Designing a minibinder against a winged helix-turn-helix protein

A phenylalanine on a target helix is the lone aromatic residue in an otherwise polar site. The target is a winged helix-turn-helix domain-containing protein from Arcobacteraceae, and the binder is a 79-residue minibinder. All structures and outcomes here are computed, and none comes from an experiment.

Target sequence: MEGITLKIKITEEEQNVLLIKANKLDLTVEEYINKLIDLDVNSTVELNNGYIYNKHLNKLFDVNEREIPLTKTENKLLRLLVENINSLVTLETIHEIVWKGKNMSRFTLRNKVKDLRDKTFYELIKNHSNLGYSINS

Starting binder: SKEEEGKEWKKIAKELIAEFKDEDDDDEKENLVNNASQAAIAMIDVASREDKEEVIALLRAESPRLNRPADILEKYKDQ

Structure prediction before any mutation:
């Protein structure tokens, strides 16, 4: 590991809670804290205009950290685009992952993208004309 | 062409009916009803009377909820 070592202060109460949680996973407190840091860093994606997607919670938040409700399909689509941030996600991939190979019209997909834009902002999702969609940050 | 556009919207309407049948979430079903209404509106000026009648029958047969887009096509089927 080419990282750094940090020294932190925690309360006795925090230490006791962390010890119990770490032991349930057969981890030391240090290993458990490293797991939490990794989860947070890898779970939270900052989008432009102050929006945040939390991949662990499968939730979208606005600039005030308030949850923006999404339908099941909207959330699956947004999650897929966020997981592939700055990369094109093809129409075939969207069909396989979000619609699980079930019936998907291009019309419904366009309307889902519109719905996500209405709940956030237009430039969140880039259309790659007949190829797919991306989120660029 | 107008004929090609009408056939494409008929295809889209049929796809939306199939999506509605596959969907088990009520909010997603309502979104599909709205999408079907949009497709019905698009068919008005470009689809043949015969194609409108076919889609109306399919919509009504699938669900009472799809009567909304079917009623749109019925109102304008002779246009």
């Amino acid at each position: 590991m080419e990282g750094i070592t940090l020294k932190i202060k925690i309360t006795e109460e925090e230490q006791n809670v962390l010890l119990i949680k770490a032991n349930k996973l057969d981890l030391t407190v240090e290993e458990y804290i490293n797991k939490l840091i990794d989860l947070d860093v890898n779970s939270t994606v900052e989008l432009n205009n102050g929006y945040i997607y939390n991949k662990h919670l499968n939730k979208l938040f606005d600039v005030n950290e308030r949850e923006i409700p999404l339908t099941k399909t909207e959330n699956k689509l947004l999650r897929l685009l966020v997981e592939n941030i700055n990369s094109l996600v093809t129409l075939e991939t969207i069909h396989e992952i979000v619609w699980k190979g079930k019936n998907m019209s291009r019309f419904t997909l366009r309307n889902k993208v519109k719905d996500l834009r209405d709940k956030t902002f237009y430039e969140l999702i880039k259309n790659h004309s007949n190829l797919g969609y991306s989120i660029n940050s | 062409s107008k004929e090609e556009e009408g056939k494409e919207w008929k295809k889209i309407a049929k796809e939306l009916i199939a999506e509605f049948k596959d969907e088990d979430d009520d909010d997603e079903k309502e979104n599909l009803v709205n999408n079907a209404s949009q497709a019905a509106i698009a068919m008005i000026d470009v689809a043949s009377r015969e194609d409108k009648e076919e889609v109306i029958a399919l919509l009504r047969a699938e669900s009472p909820r799809l009567n909304r887009p079917a009623d749109i096509l019925e109102k304008y089927k002779d246009q």

Initially, the binder's first helix sets Trp9, Ile12 and Leu16 against that phenylalanine, Phe107, while Glu15, Ala18, Glu19 and Asp22 meet the target loop around Asn103 and Ser105. From the second helix, Glu28 reaches the target's Thr71, Thr73 and Lys112, and Asn35 and Gln38 meet its Phe107 and Asn111. Below, residues numbered under 40 are the binder's and those over 70 are the target's. Each trial is compared with the parent sequence, the best design so far.

Carrying serine in place of Glu19 and alanine in place of Glu28, the binder in trial 1 is predicted to bind far more weakly than the parent sequence. No reliable pose emerges. Glu19 hydrogen-bonds to the target's Ser105 and Thr108, while Glu28 bonds to Thr71 and Thr73 and forms a salt bridge with Lys112. The short, neutral replacements probably cannot supply these interactions.

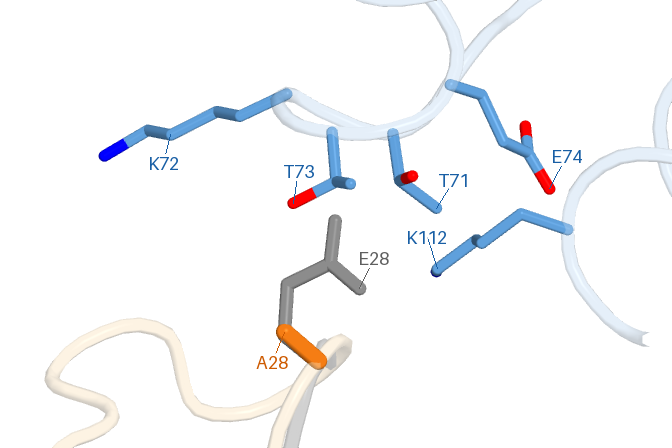
Alanine in place of Glu28, overlaid near the target's Thr71, Thr73 and Lys112, with the old side chain gray, the new one orange and target residues blue. Here and below, any dashes link polar atoms that lie close in one sampled model; the text follows the consensus of the predictions, so the two can differ.

With tyrosine in place of Trp9 and leucine in place of Asn35 in trial 2, the modelled association seems to hold. Tyr9 loses steady contact with Phe107. Leu35 rests against Phe107, Thr108 and Asn111 without asparagine's hydrogen bonds to the latter two, and Gln38 also loses its bond to Asn111. Nonpolar contact may offset these losses, but the pair is not adopted.

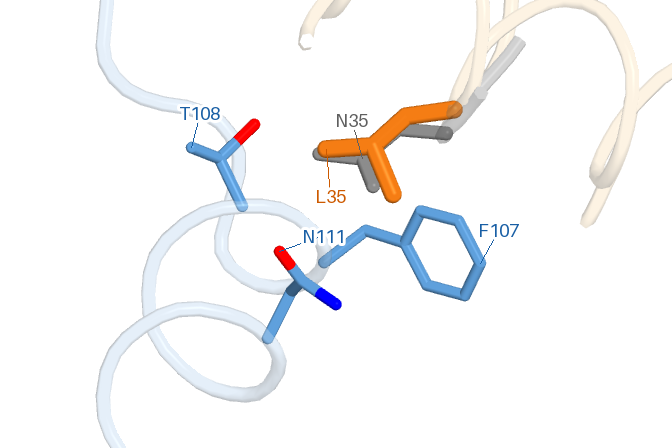
Leucine in place of Asn35, with the target's Phe107, Thr108 and Asn111.

Trial 3 checks methionine in place of Glu15 and valine in place of Asp22, and predicted binding declines. The placement becomes uncertain. Glu15 lies against Ser105 and Asp22 hydrogen-bonds to Asn103, so nonpolar replacements may suit this polar loop poorly.

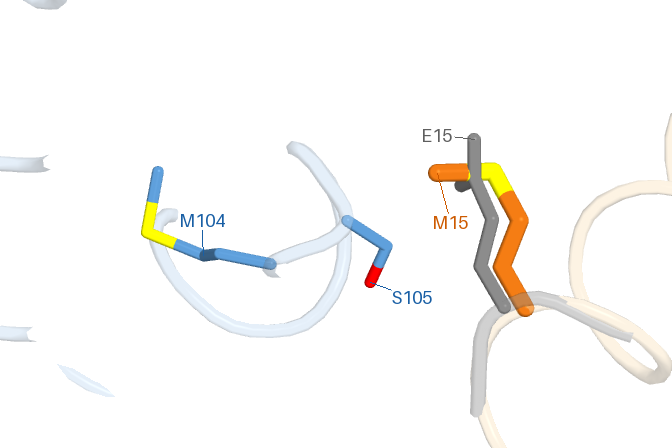
Methionine in place of Glu15, with the target's Met104 and Ser105.

Trial 4 introduces alanine in place of Leu16 and asparagine in place of Glu28. The computed outcome is a large decline, with no dependable pose. Alanine offers Phe107 less surface than leucine, and asparagine, though able to hydrogen-bond, has no charge to pair with Lys112.

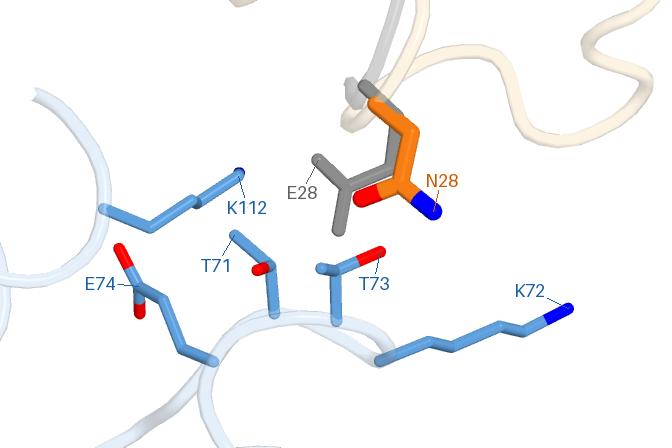
Asparagine in place of Glu28, overlaid near the target's Thr71, Thr73 and Lys112.

Carrying lysine in place of Glu19 and tryptophan in place of Glu28, trial 5 has a much weaker predicted interaction. Its position is unresolved. Lysine cannot accept the hydrogen bonds that Glu19 takes from Ser105 and Thr108, and tryptophan brings uncharged bulk to the site beside Lys112.

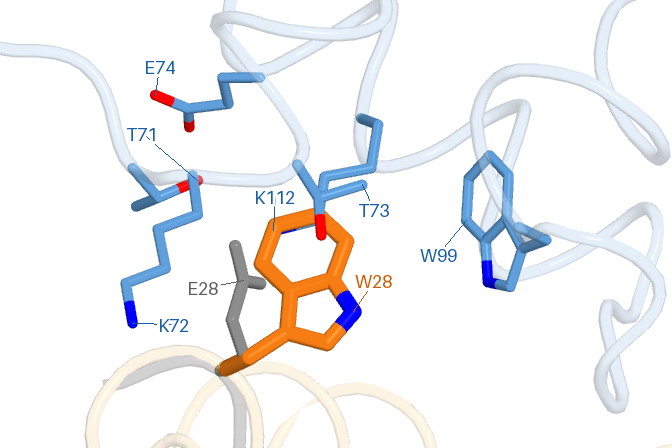
Tryptophan in place of Glu28, overlaid near the target's Thr73, Trp99 and Lys112.

With aspartate in place of both Glu28 and Asn31 in trial 6, the modelled association improves greatly. Asp28 keeps the hydrogen bonds to Thr71 and Thr73 and the salt bridge with Lys112. Whereas Asn31 only grazes the target, Asp31 also pairs with Lys112, despite the like charges of Glu74 and Asp115 nearby. Asp25 now touches Lys72 and Asp27 touches Thr71, suggesting that the short acids let this region sit closer. Both substitutions enter the parent sequence.

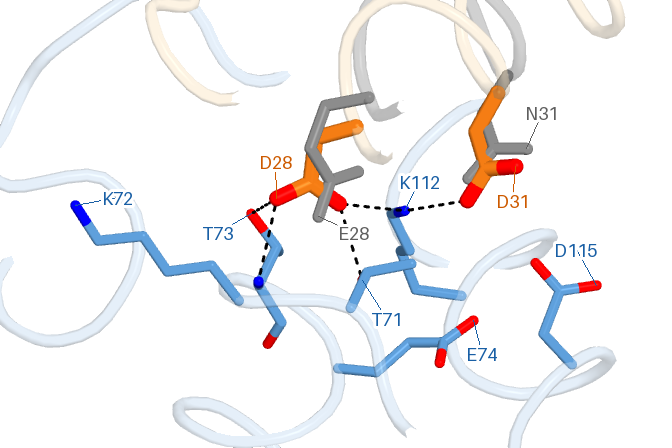
Aspartate in place of Glu28 and Asn31, with the target's Thr71, Thr73, Glu74, Lys112 and Asp115.

Trial 7 checks tyrosine in place of Trp9, leucine in place of Ile12, serine in place of Leu16 and methionine in place of Gln38; predicted binding falls sharply. No trustworthy pose remains. All four original residues touch Phe107, so disturbing its nonpolar cover is a plausible cause.

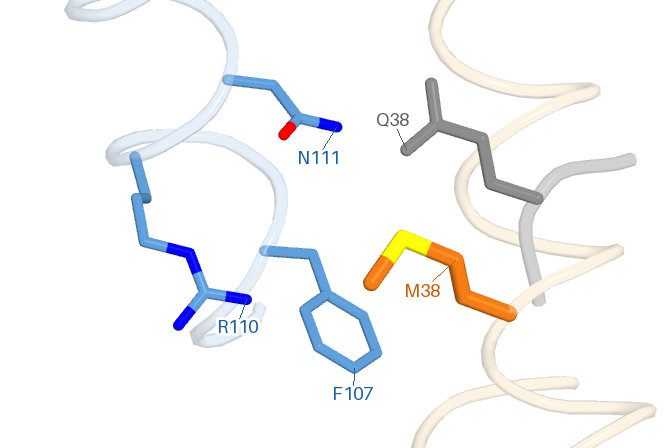
Methionine in place of Gln38, with the target's Phe107, Arg110 and Asn111.

Trial 8 introduces asparagine in place of Asp28 and histidine in place of Asp31. The computed result is a steep decline, without a settled pose. Asparagine nearly matches aspartate in shape, which points toward the loss of negative charge around Lys112, although histidine's bulk may contribute.

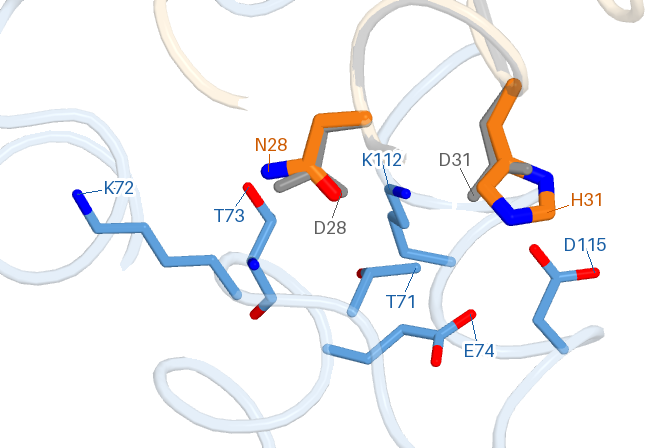
Asparagine in place of Asp28 and histidine in place of Asp31, overlaid near the target's Thr73 and Lys112.

Carrying asparagine in place of Asp22 and glutamate in place of Asp27, trial 9 is predicted to bind more weakly. Asp22 touches Lys102 and hydrogen-bonds to Asn103, whereas Asn22 merely brushes Lys102, and Ala18 also loses Asn103. Glu27 keeps the Thr71 contact, so a looser hold on the Asn103 loop seems the likelier explanation.

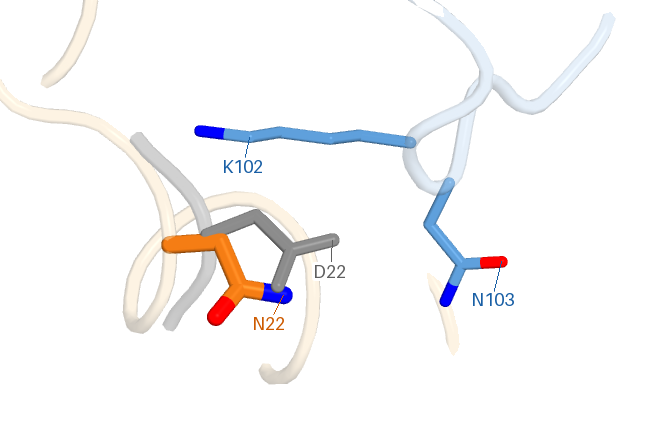
Asparagine in place of Asp22, with the target's Lys102 and Asn103.

With isoleucine in place of Leu16, valine in place of Ala18, leucine in place of Asp27 and lysine in place of Asn34 in trial 10, the modelled association improves. Ile16, Val18 and Leu27 keep their predecessors' partners, respectively Phe107, Asn103 and Thr71. Position 34 still has no lasting contact, and Glu19 loses some packing while keeping its hydrogen bonds. The contacts do not explain the gain. All four substitutions join the parent sequence.

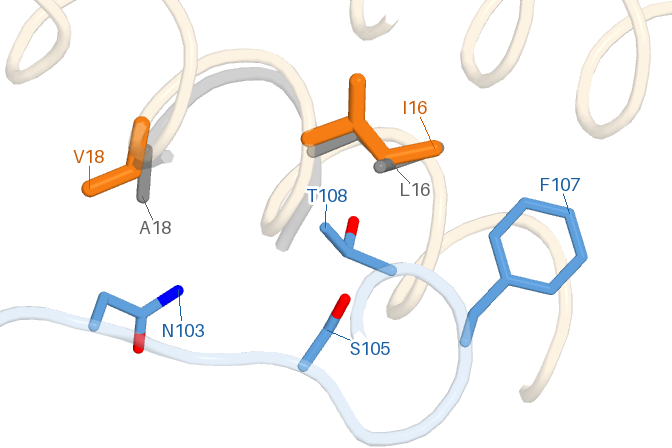
Isoleucine in place of Leu16 and valine in place of Ala18, with the target's Asn103 and Phe107.

Trial 11 checks serine in place of Trp9, tyrosine in place of Glu15, threonine in place of Glu19 and glutamine in place of Asp28; predicted binding drops steeply. The binder has no reliable placement. Its contacts with Phe107, Ser105 and Lys112 are all put at risk together, so no single cause stands out.

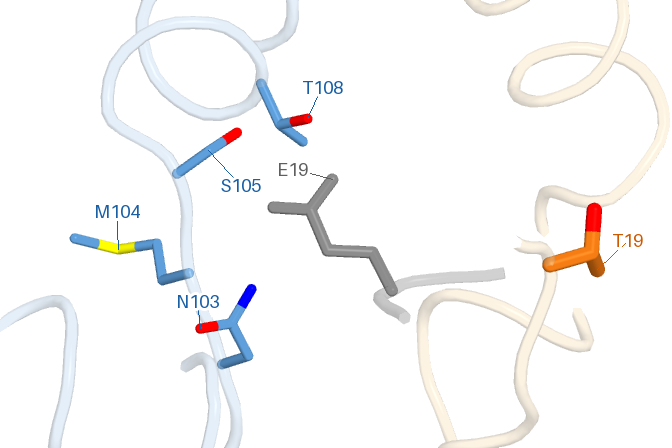
Threonine in place of Glu19, overlaid near the target's Asn103, Ser105 and Thr108.

Trial 12 introduces tyrosine in place of Ile12 and proline in place of Leu27. The computed outcome is a large decline. Tyr12 reaches beyond Phe107 to Ser105 and Thr108 and hydrogen-bonds to Asn111, but the binder adopts a different pose and Pro27 loses Thr71. The larger ring may displace the first helix, or proline may disturb the second.

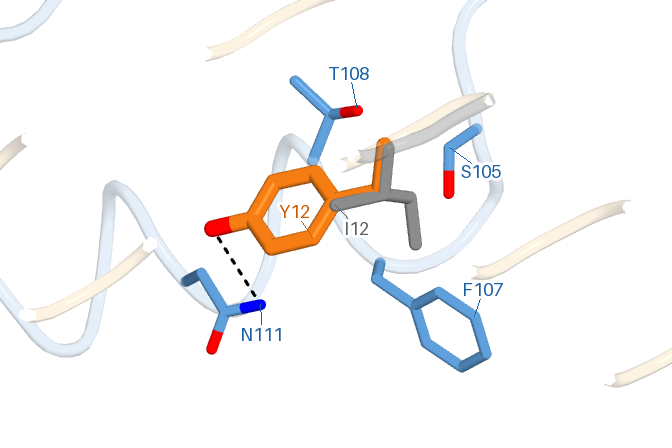
Tyrosine in place of Ile12, overlaid near the target's Ser105, Phe107, Thr108 and Asn111.

Carrying aspartate in place of Asn35 and isoleucine in place of Gln38, trial 13 has a weaker predicted interaction. Both still touch Phe107, but position 35 loses its hydrogen bond to Thr108 and position 38 its bond to Asn111. Trial 2 tolerates losing those bonds, so a charge beside Phe107 or the branched isoleucine may be the problem.

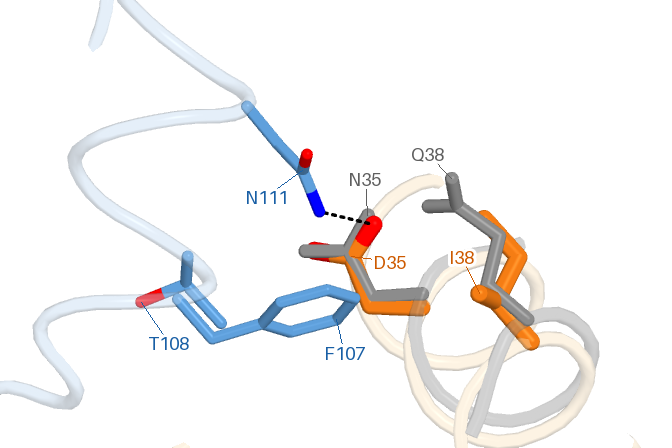
Aspartate in place of Asn35 and isoleucine in place of Gln38, with the target's Phe107, Thr108 and Asn111.

With glutamate in place of both Asp28 and Asp31 in trial 14, the modelled association deteriorates greatly. Glu28 keeps its partners and adds a bond to the Lys72 backbone. Glu31, however, loses the Lys112 salt bridge while staying near Asp115, and Leu27 leaves Thr71. Since the charges are unchanged, side-chain length appears to matter.

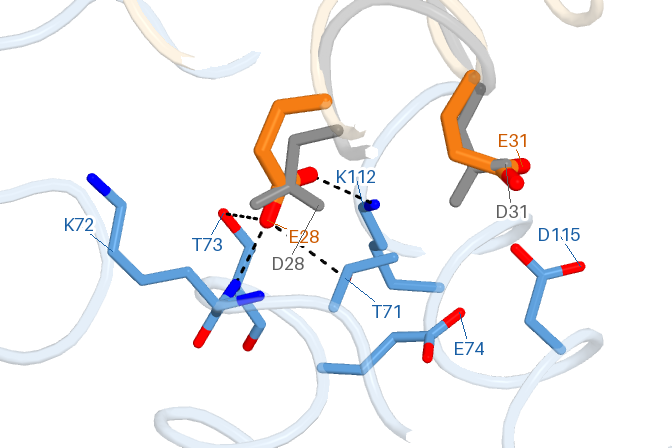
Glutamate in place of Asp28 and Asp31, with the target's Lys72, Thr73, Lys112 and Asp115.

Trial 15 checks methionine in place of Glu23 and tyrosine in place of Asp28; predicted binding is far weaker, and the pose uncertain. Glu23 only skims Thr73, so the likelier cost is trading Asp28's hydrogen bonds and salt bridge for a bulky, neutral ring.

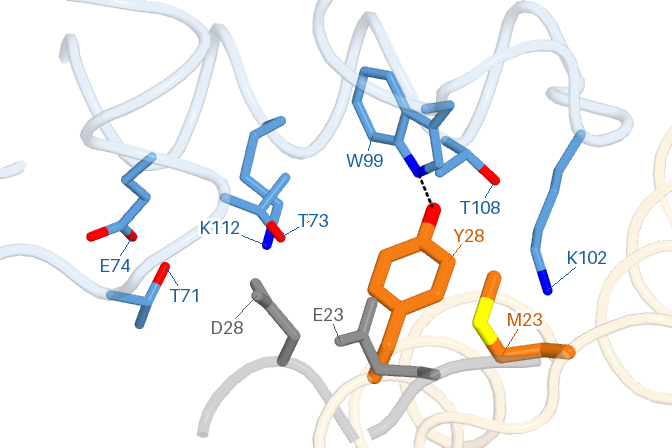
Methionine in place of Glu23 and tyrosine in place of Asp28, with the target's Thr71, Thr73 and Lys112.

Trial 16 introduces glutamine in place of Asp22, glutamate in place of Asp24, histidine in place of Asp31 and isoleucine in place of Gln38. The computed result is a sharp decline, with no dependable pose. Asp22 and Asp24 make only faint contact in this parent sequence, which casts more suspicion on removing Asp31's salt bridge with Lys112 and Gln38's bond to Asn111.

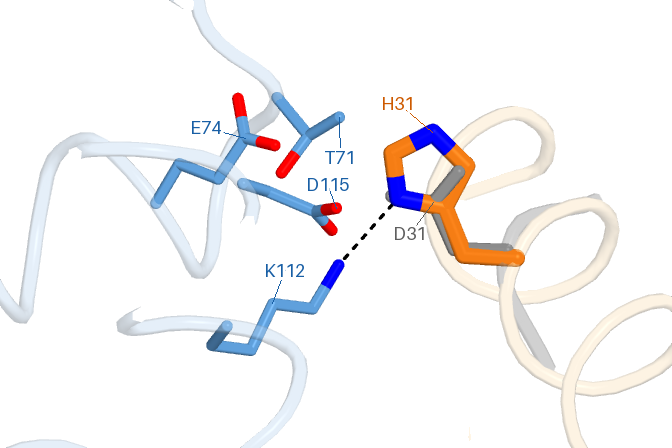
Histidine in place of Asp31, with the target's Glu74, Lys112 and Asp115.

Carrying lysine in place of Asp24, glutamine in place of Asp25, arginine in place of Leu27 and threonine in place of Asn35, trial 17 is predicted to bind far more weakly. The pose shifts: contact with Lys72 fades, Thr35 loses asparagine's hydrogen bonds, and Ile16 leaves Phe107. Arg27 keeps Thr71 and Glu19 gains a salt bridge with Lys102, apparently without compensating. Added positive charge near Lys72 may drive the shift.

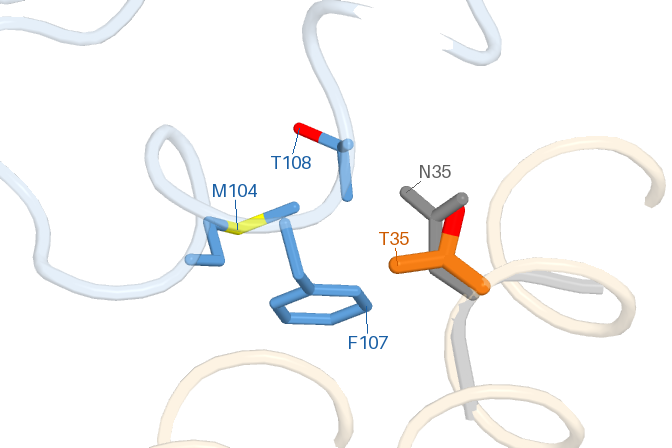
Threonine in place of Asn35, overlaid near the target's Met104, Phe107 and Thr108.

With tyrosine in place of Asp25 and isoleucine in place of Leu27 in trial 18, the modelled association deteriorates markedly. No reliable pose is found. Tyrosine removes an acid beside Lys72, and isoleucine's branching may fit less well against Thr71.

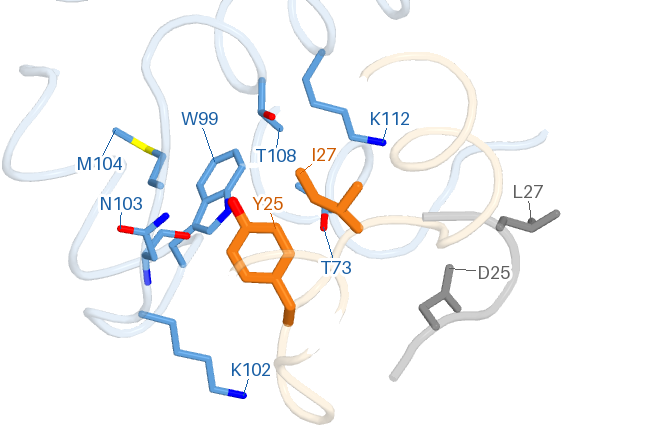
Tyrosine in place of Asp25 and isoleucine in place of Leu27, overlaid near the target's Thr73, Lys102 and Lys112.

The best design is that of trial 10, which includes the substitutions of trial 6. It has a confidently modelled interface and is predicted to bind far better than the starting binder.

Final binder: SKEEEGKEWKKIAKEIIVEFKDEDDDLDKEDLVKNASQAAIAMIDVASREDKEEVIALLRAESPRLNRPADILEKYKDQ

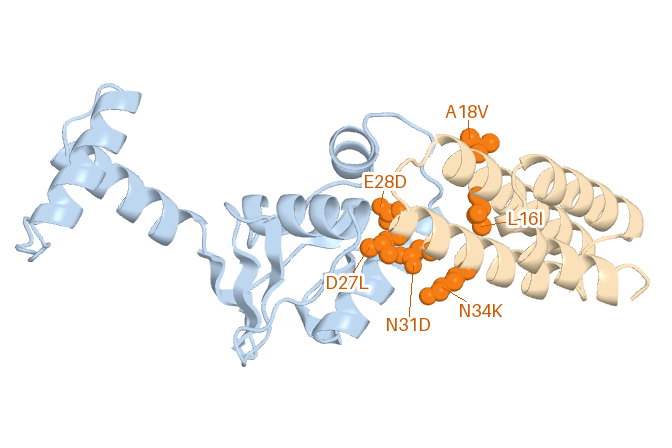
The final complex, with the target pale blue, the binder pale orange and side chains that differ from the start as orange spheres.

Every trial combines substitutions, so preferences at single positions remain inferences. The predictions most clearly favor short acids at binder positions 28 and 31, both pairing with the target's Lys112, with Asp28 also bonding to Thr71 and Thr73. They favor keeping Glu19 for Ser105 and Thr108, though it is only ever replaced together with position 28. Phe107 appears to want nonpolar cover from positions 9, 12 and 16, with uncharged Asn35 and Gln38 bonding to Asn111; tyrosine at 9 with leucine at 35 is tolerated. Valine at 18 and leucine at 27 suit the edges, alongside aspartates at 22 and 25. The predictions disfavor neutral or bulky residues at 28, lengthening both acids, removing the charge at 31, and making the loop near Lys72 more positive.